# Mutating a nanobody against an ArsR-type protein

The target is an HTH arsR-type domain-containing protein from Poribacteria bacterium.

Target sequence: MVLFLILCREECCVCELEAITGWEQSRISHQLRLLRLSGLVESRREGKYVIYFVPERIKEDELFRAIYHRAELPSEIVDKIRFVKSLRMRESGETEASRGAMANG

Starting nanobody, numbered sequentially along its chain: QVQLVESGGGLVQAGGSLRLSCAASGFTISTDLVAWYRQAPGKEREWVAAILGKRGYIKYADSVKGRFTISRDNAKNTVYLQMNSLKPEDTAVYYCYVLGDSKYWGQGTQVTVSA

Predicted structure:
């Protein structure tokens, strides 16, 4: 549920979801697989990254809207979403080819 | 008691180098989101470099990419910012920001780059 609510707010790659949740990559990958199999989440490739998102047809569904409006993310998670996305906003509009790969930690 | 302590700021000539440190006490930063921000007089605070979560995923702002290096020493509970090829426009107060279970700002360290 948490990953779904995050992706309703902002599309993310796995590394962003790891940073936001603090979860192990295997847990995130498992839950993303379940969300994709259920049709709630889709993915697309952008350069080296796979971007996960909730499609508009799901966001516009009446049953989904009822669920989405009732569920709240902890303020800590909302803060982490804003922080992580602000980093991408400063670097958006460039491809991986023009900027090189994500730096290793 | 929870603290973030920045150090390593100072006055340096253009082309020089400085290494900033952000040492955490009272909590562990190895799994947290850590960023360096800077604020020049009369300007908005802007992020410059970040190291994210347990995997240590790193991002840089375009203005510092190739010149600044962020790193983390988990044994010392400290994040560093190595600043090379400094320019006068890098002059600012540099802040360490940690976002984990709570959010913490350091008090800031002044970096002044003279022509």
């Amino acid at each position: 549920m948490v990953l779904f609510l995050i992706l309703c707010r902002e599309e993310c790659c796995v590394c962003e979801l790891e940073a936001i949740t603090g979860w192990e990559q295997s847990r995130i990958s498992h839950q993303l697989r379940l969300l994709r199999l259920s049709g709630l989440v889709e993915s697309r490739r952008e350069g080296k990254y796979v971007i996960y998102f909730v499609p508009e047809r799901i966001k516009e569904d009446e049953l989904f809207r009822a669920i989405y409006h009732r569920a709240e993310l902890p303020s800590e998670i909302v803060d982490k979403i804003r922080f992580v996305k602000s980093l991408r906003m400063r670097e958006s509009g460039e491809t991986e080819a023009s900027r090189g790969a994500m730096a290793n930690g | 008691q929870v603290q973030l302590v920045e150090s390593g700021g100072g006055l340096v000539q253009a082309g020089g180098s400085l290494r900033l440190s952000c040492a955490a006490s009272g909590f562990t930063i190895s799994t947290d989101l850590v960023a360096w921000y800077r604020q020049a007089p009369g300007k908005e605070r802007e992020w410059v470099a970040a190291i994210l979560g347990k995997r240590g995923y790193i991002k840089y702002a375009d203005s510092v990419k190739g010149r600044f290096t962020i790193s983390r020493d988990n044994a010392k509970n400290t994040v560093y910012l190595q600043m090379n090829s400094l320019k006068p426009e890098d002059t600012a107060v540099y802040y360490c920001y940690v976002l984990g279970d709570s959010k913490y700002w350091g008090q800031g360290t002044q970096v002044t780059v003279s022509a």

All structures and changes in binding described here are computed predictions, not experimental observations.

## Across the CDR loops

Step 1 makes L33M, Y57R and Y97G, one mutation in each of the nanobody's CDRs. The starting design, our first incumbent, has no reliable placement on the target, so the old residues have no assignable contacts. Predicted binding is reduced. The variant is also unplaced, leaving the loss unexplained.

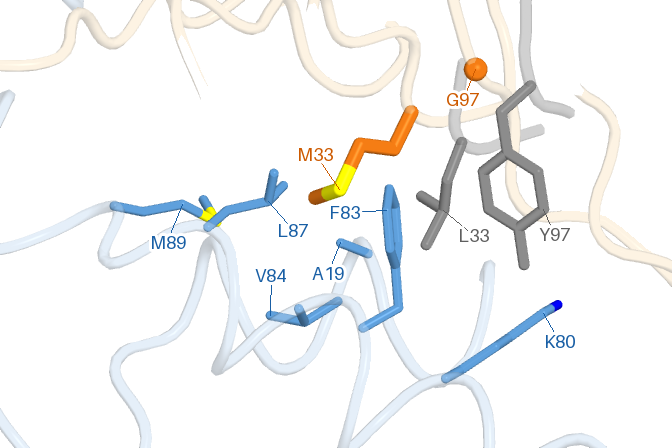
L33M and Y97G near target K80, F83 and L87, with old side chains gray, new ones orange and target residues blue. In every panel, a dashed line is a polar contact in that particular model; the text counts only contacts that most of the models share.

Step 2 changes CDR2 of the starting design with L52V, R55T and G56T, again at residues without known partners. This variant is predicted to bind worse, and no dependable structure emerges to say why.

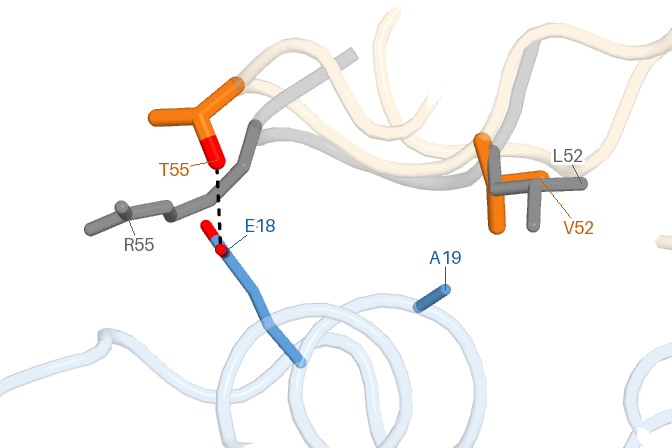
L52V and R55T beside target E18 and A19, with the old binder overlaid on the new pose.

Step 3 tries D32Y, exchanging a CDR1 acid of unknown contacts for an aromatic ring. The mutation is predicted to diminish binding. The nanobody's position stays uncertain.

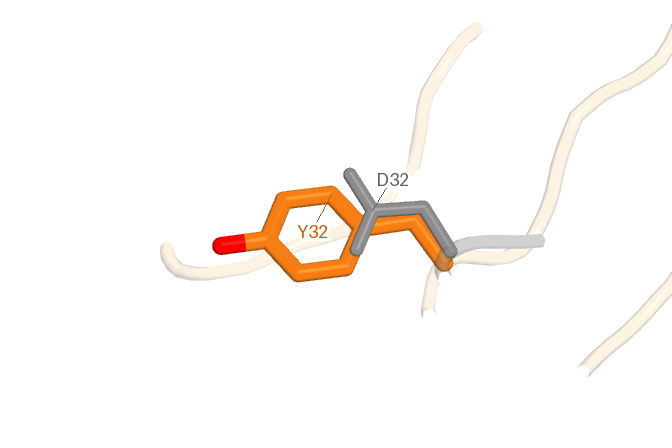
D32Y, with no target residue close enough to be drawn.

Step 4 shrinks three side chains, none with an established partner, through L33A, I58A and Y97V. The set is predicted to destabilize the complex, with no trustworthy contacts to interpret.

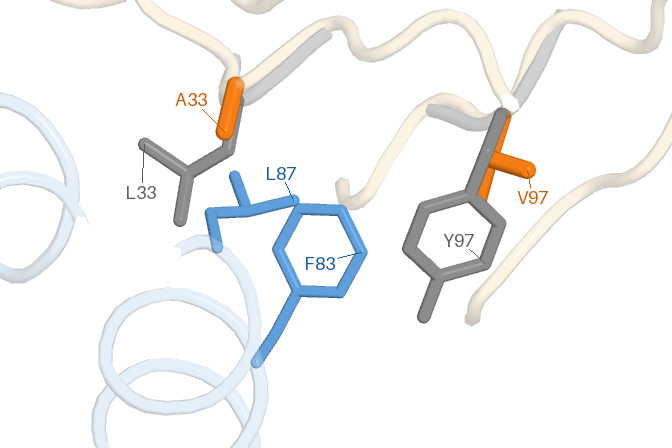
L33A and Y97V with target F83 and L87.

Step 5 makes K59R, keeping the positive charge at a CDR2 site whose contacts are undefined. Predicted binding is essentially unchanged, so the starting design remains the incumbent. The arginine rests against target M89 and hydrogen-bonds to its backbone, without evident benefit.

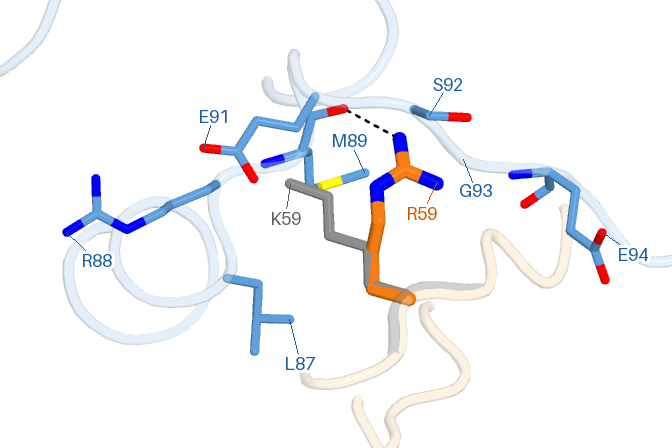
K59R beside target L87, R88, M89 and S92.

Step 6 combines R55W and Y57R in CDR2 with G100R in CDR3, all at sites lacking defined contacts. Predicted binding is reduced, and the geometry is too uncertain to suggest a cause.

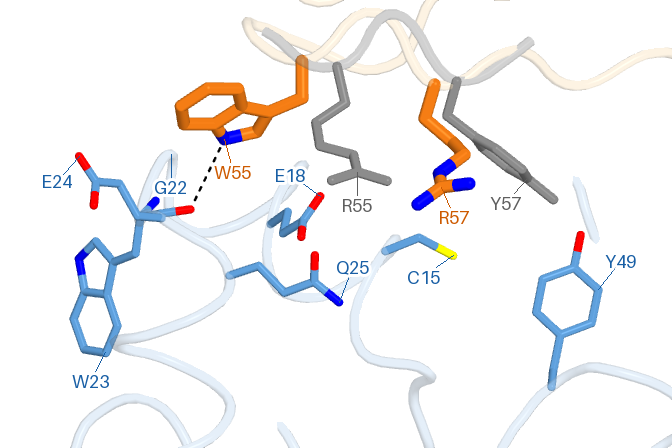
Y57R and R55W near target C15, E18, E24 and Q25.

Step 7 makes L33I, replacing a CDR1 leucine of unknown contacts with its isomer. Predicted binding is greatly improved, and this variant becomes the incumbent. The nanobody now has a defined pose, with I33 against K80 and F83 on a target helix. Isoleucine branches closer to the backbone than leucine, so its shape probably fits better against the lysine's aliphatic stem and the phenyl ring.

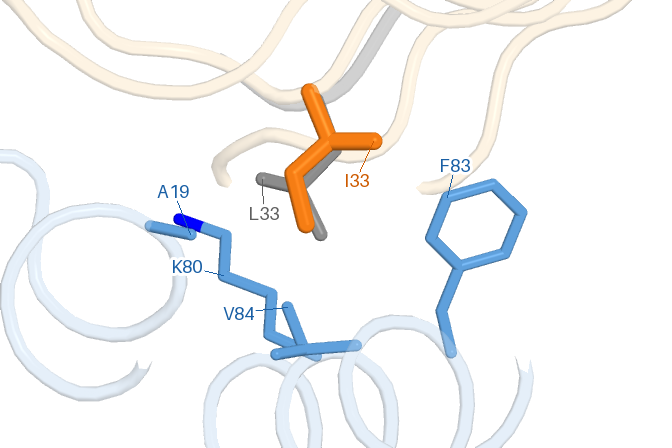
L33I among target A19, K80, F83 and V84, with the old binder overlaid on the new pose.

## The target helices around E18 and F83

Step 8 adds Y57I to the I33 design. The tyrosine lies against target C15, E18, M89 and T95 and hydrogen-bonds to E18. The variant is predicted to bind worse and is dropped. Isoleucine only grazes C15 and E18, suggesting that the ring's reach, its hydroxyl or both are useful.

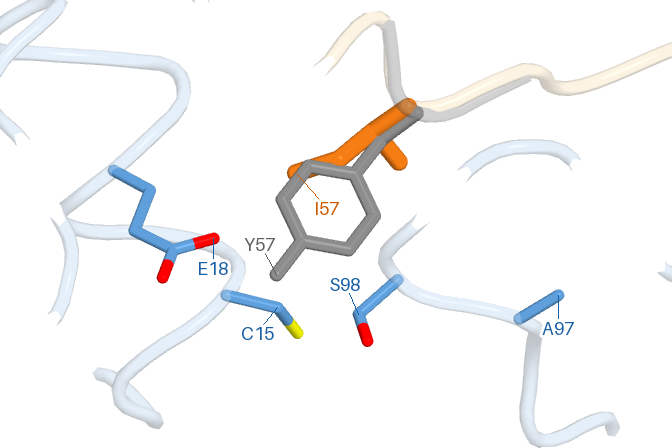
Y57I near target C15, E18, A97 and S98.

Step 9 makes D32Y, I33L and D101N. Binder D32 has no steady partner, I33 meets target K80 and F83, and binder D101 sits near the like-charged target E76. Predicted binding is sharply reduced, and the defined pose disappears. The return to leucine is a plausible cause, since the starting design also lacks a pose, but this step cannot separate the three mutations.

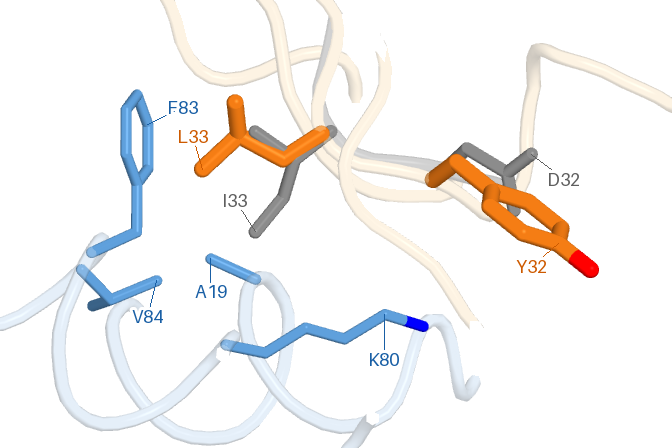
I33L and D32Y laid onto the incumbent's pose, with target A19, K80, F83 and V84.

Step 10 makes I33S alone, changing the side chain that rests on target K80 and F83. It is predicted to destabilize the complex severely, and the nanobody can no longer be placed. Small, polar serine probably cannot supply the nonpolar surface this patch needs.

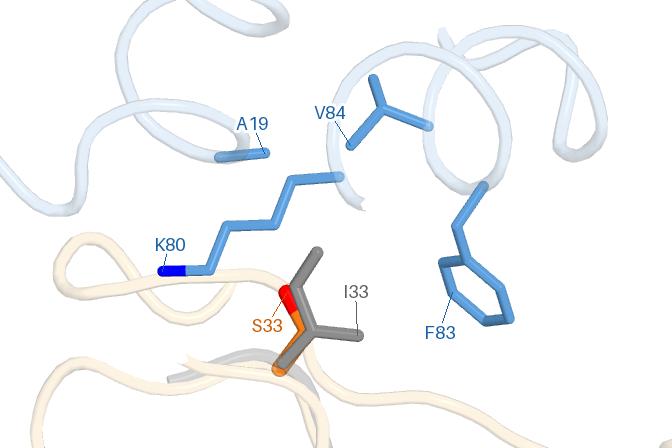
I33S laid onto the incumbent's pose beside target K80 and F83.

Step 11 introduces G53D where the CDR2 glycine lightly brushes target E18 and A19. The variant is predicted to bind far worse and has no reliable pose. An aspartate here may crowd the helix, repel E18 or restrict the loop's backbone.

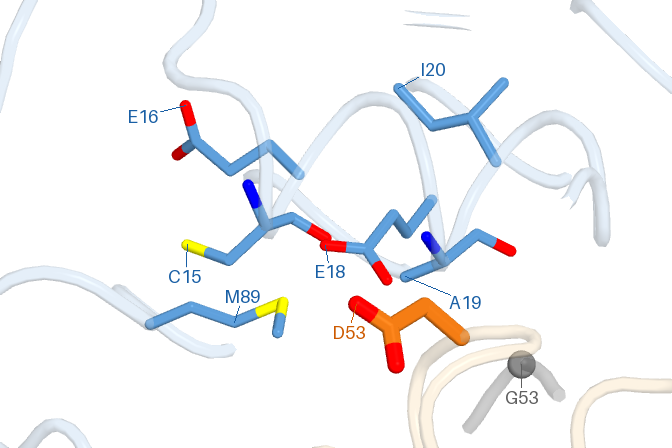
G53D laid onto the incumbent's pose near target E16, E18 and A19.

## The CDR2 face and the CDR3 edge

Step 12 applies L52F, I58L and G100L to the incumbent, which still carries only L33I. Binder L52 nestles against target A19, F83 and L87. Binder I58 touches target E96 and shares a backbone hydrogen bond with E94, while binder G100 skims target E76 and K80. Together the mutations are predicted to diminish binding greatly. No dependable contacts remain; a rigid ring at 52 might fit poorly, but either other change could be responsible.

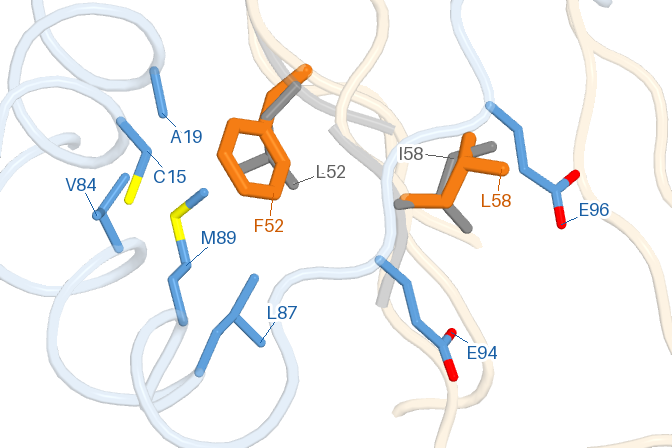
I58L and L52F laid onto the incumbent's pose, with target A19, L87, E94 and E96.

Step 13 makes L52F, R55Y and Y57F. Binder L52 contacts target A19, F83 and L87, while binder R55 and Y57 both engage target E18, by a salt bridge and a hydrogen bond respectively. Predicted binding is heavily reduced, and the pose is lost. Removing both the charge and the hydroxyl that meet E18 is a likely contributor, though L52F confounds the reading.

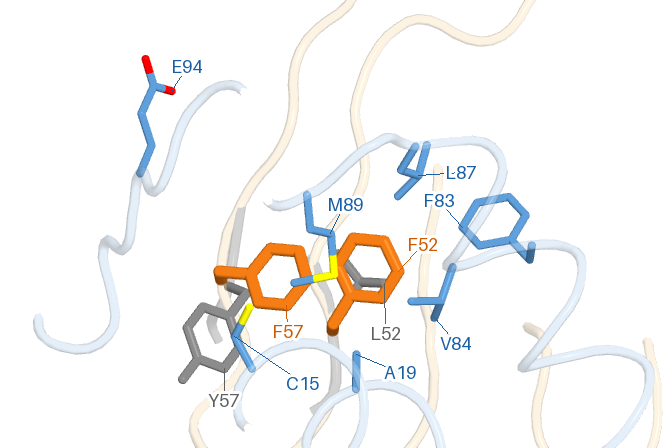
L52F and Y57F laid onto the incumbent's pose, with target C15, A19, F83 and L87.

Step 14 changes only the arginine that pairs with target E18, through R55W. The mutation is predicted to destabilize the complex strongly, leaving no credible placement. Tryptophan cannot form the salt bridge, which suggests that the charge matters, although the ring's bulk may also interfere.

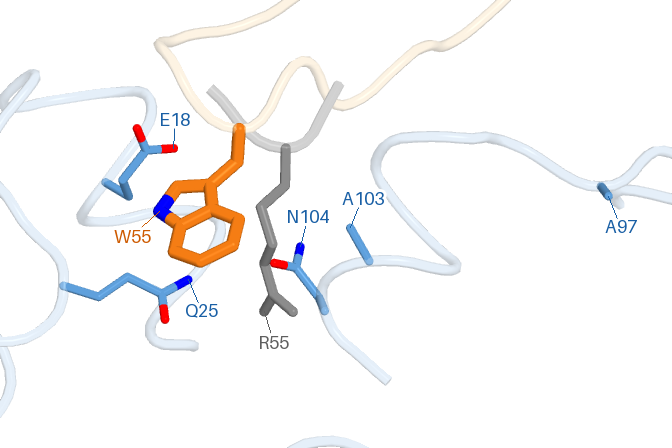
R55W with target E18, Q25 and A97.

Step 15 makes L52M, I58V and K59R. Binder L52 lies on the target's A19, F83 and L87 patch, and binder I58 runs beside target E94 and E96. Binder K59 touches target L87 and M89 and hydrogen-bonds to S92 and the R88 backbone. The combination is predicted to boost binding and becomes the incumbent.

The pose shifts. M52 keeps the leucine's partners, V58 only brushes target A97 and S98, and R59 retains just target L87. Binder Y57 also loses target T95. Flexible methionine may settle more comfortably into the nonpolar patch, but the contacts do not explain the gain, and no single mutation can take the credit.

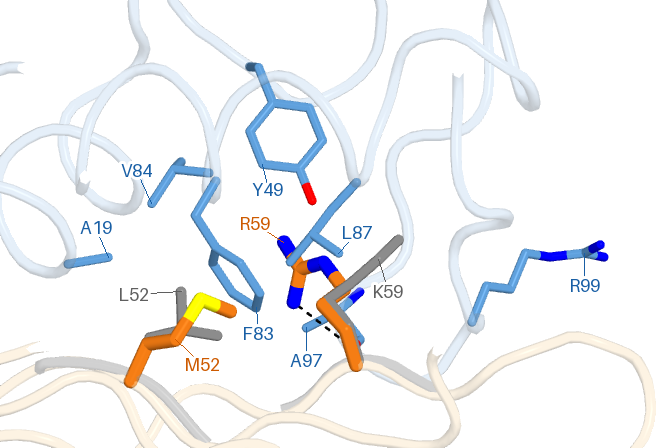
K59R and L52M near target A19, F83, L87 and R99, with the old binder overlaid on the new pose.

Step 16 applies M52F, G53K and K103N to this new incumbent. Binder M52 meets target A19, F83 and L87, binder G53 grazes target E18 and A19, and K103 in CDR3 forms a salt bridge with target D79. The variant is predicted to bind much worse, loses its pose and is discarded. Crowding in CDR2 and the missing charge pair are both plausible causes.

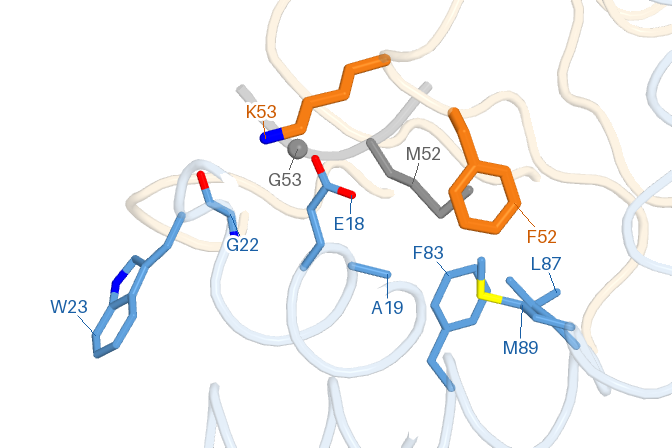
M52F and G53K near target E18, A19, F83 and L87.

## The whole interface

The best design carries L33I, L52M, I58V and K59R. It is predicted to bind far better than the start, with moderate confidence in the modelled interface.

Its sequence: QVQLVESGGGLVQAGGSLRLSCAASGFTISTDIVAWYRQAPGKEREWVAAIMGKRGYVRYADSVKGRFTISRDNAKNTVYLQMNSLKPEDTAVYYCYVLGDSKYWGQGTQVTVSA

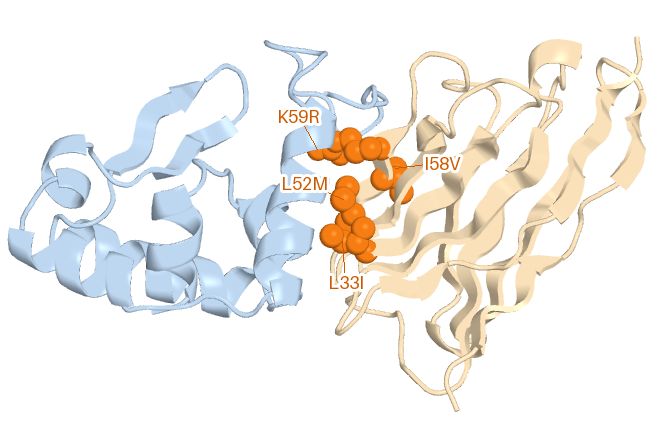
The whole final complex, with the target pale blue, the binder pale orange and the side chains that differ from the start as orange spheres.

The predictions favor a nonpolar core around target F83 and L87, supplied by binder I33, A35, W47, A50, M52 and L99. Isoleucine at 33 is the clearest preference, far ahead of both leucine and serine. Position 52 accepts leucine or methionine. Every variant with phenylalanine there fares much worse, though always alongside other mutations.

Around this core, the predictions favor complementing the target's acids. Binder R55 and Y57 engage target E18, and single mutations support keeping both. Binder K54 and K103 pair with target E24 and D79 respectively, though neither is tested alone. Binder V58 and R59 are supported only as a set with M52. The changes to avoid are a small polar residue at 33, an acid in place of G53, a bulky neutral ring in place of R55 and a shorter aliphatic side chain in place of Y57.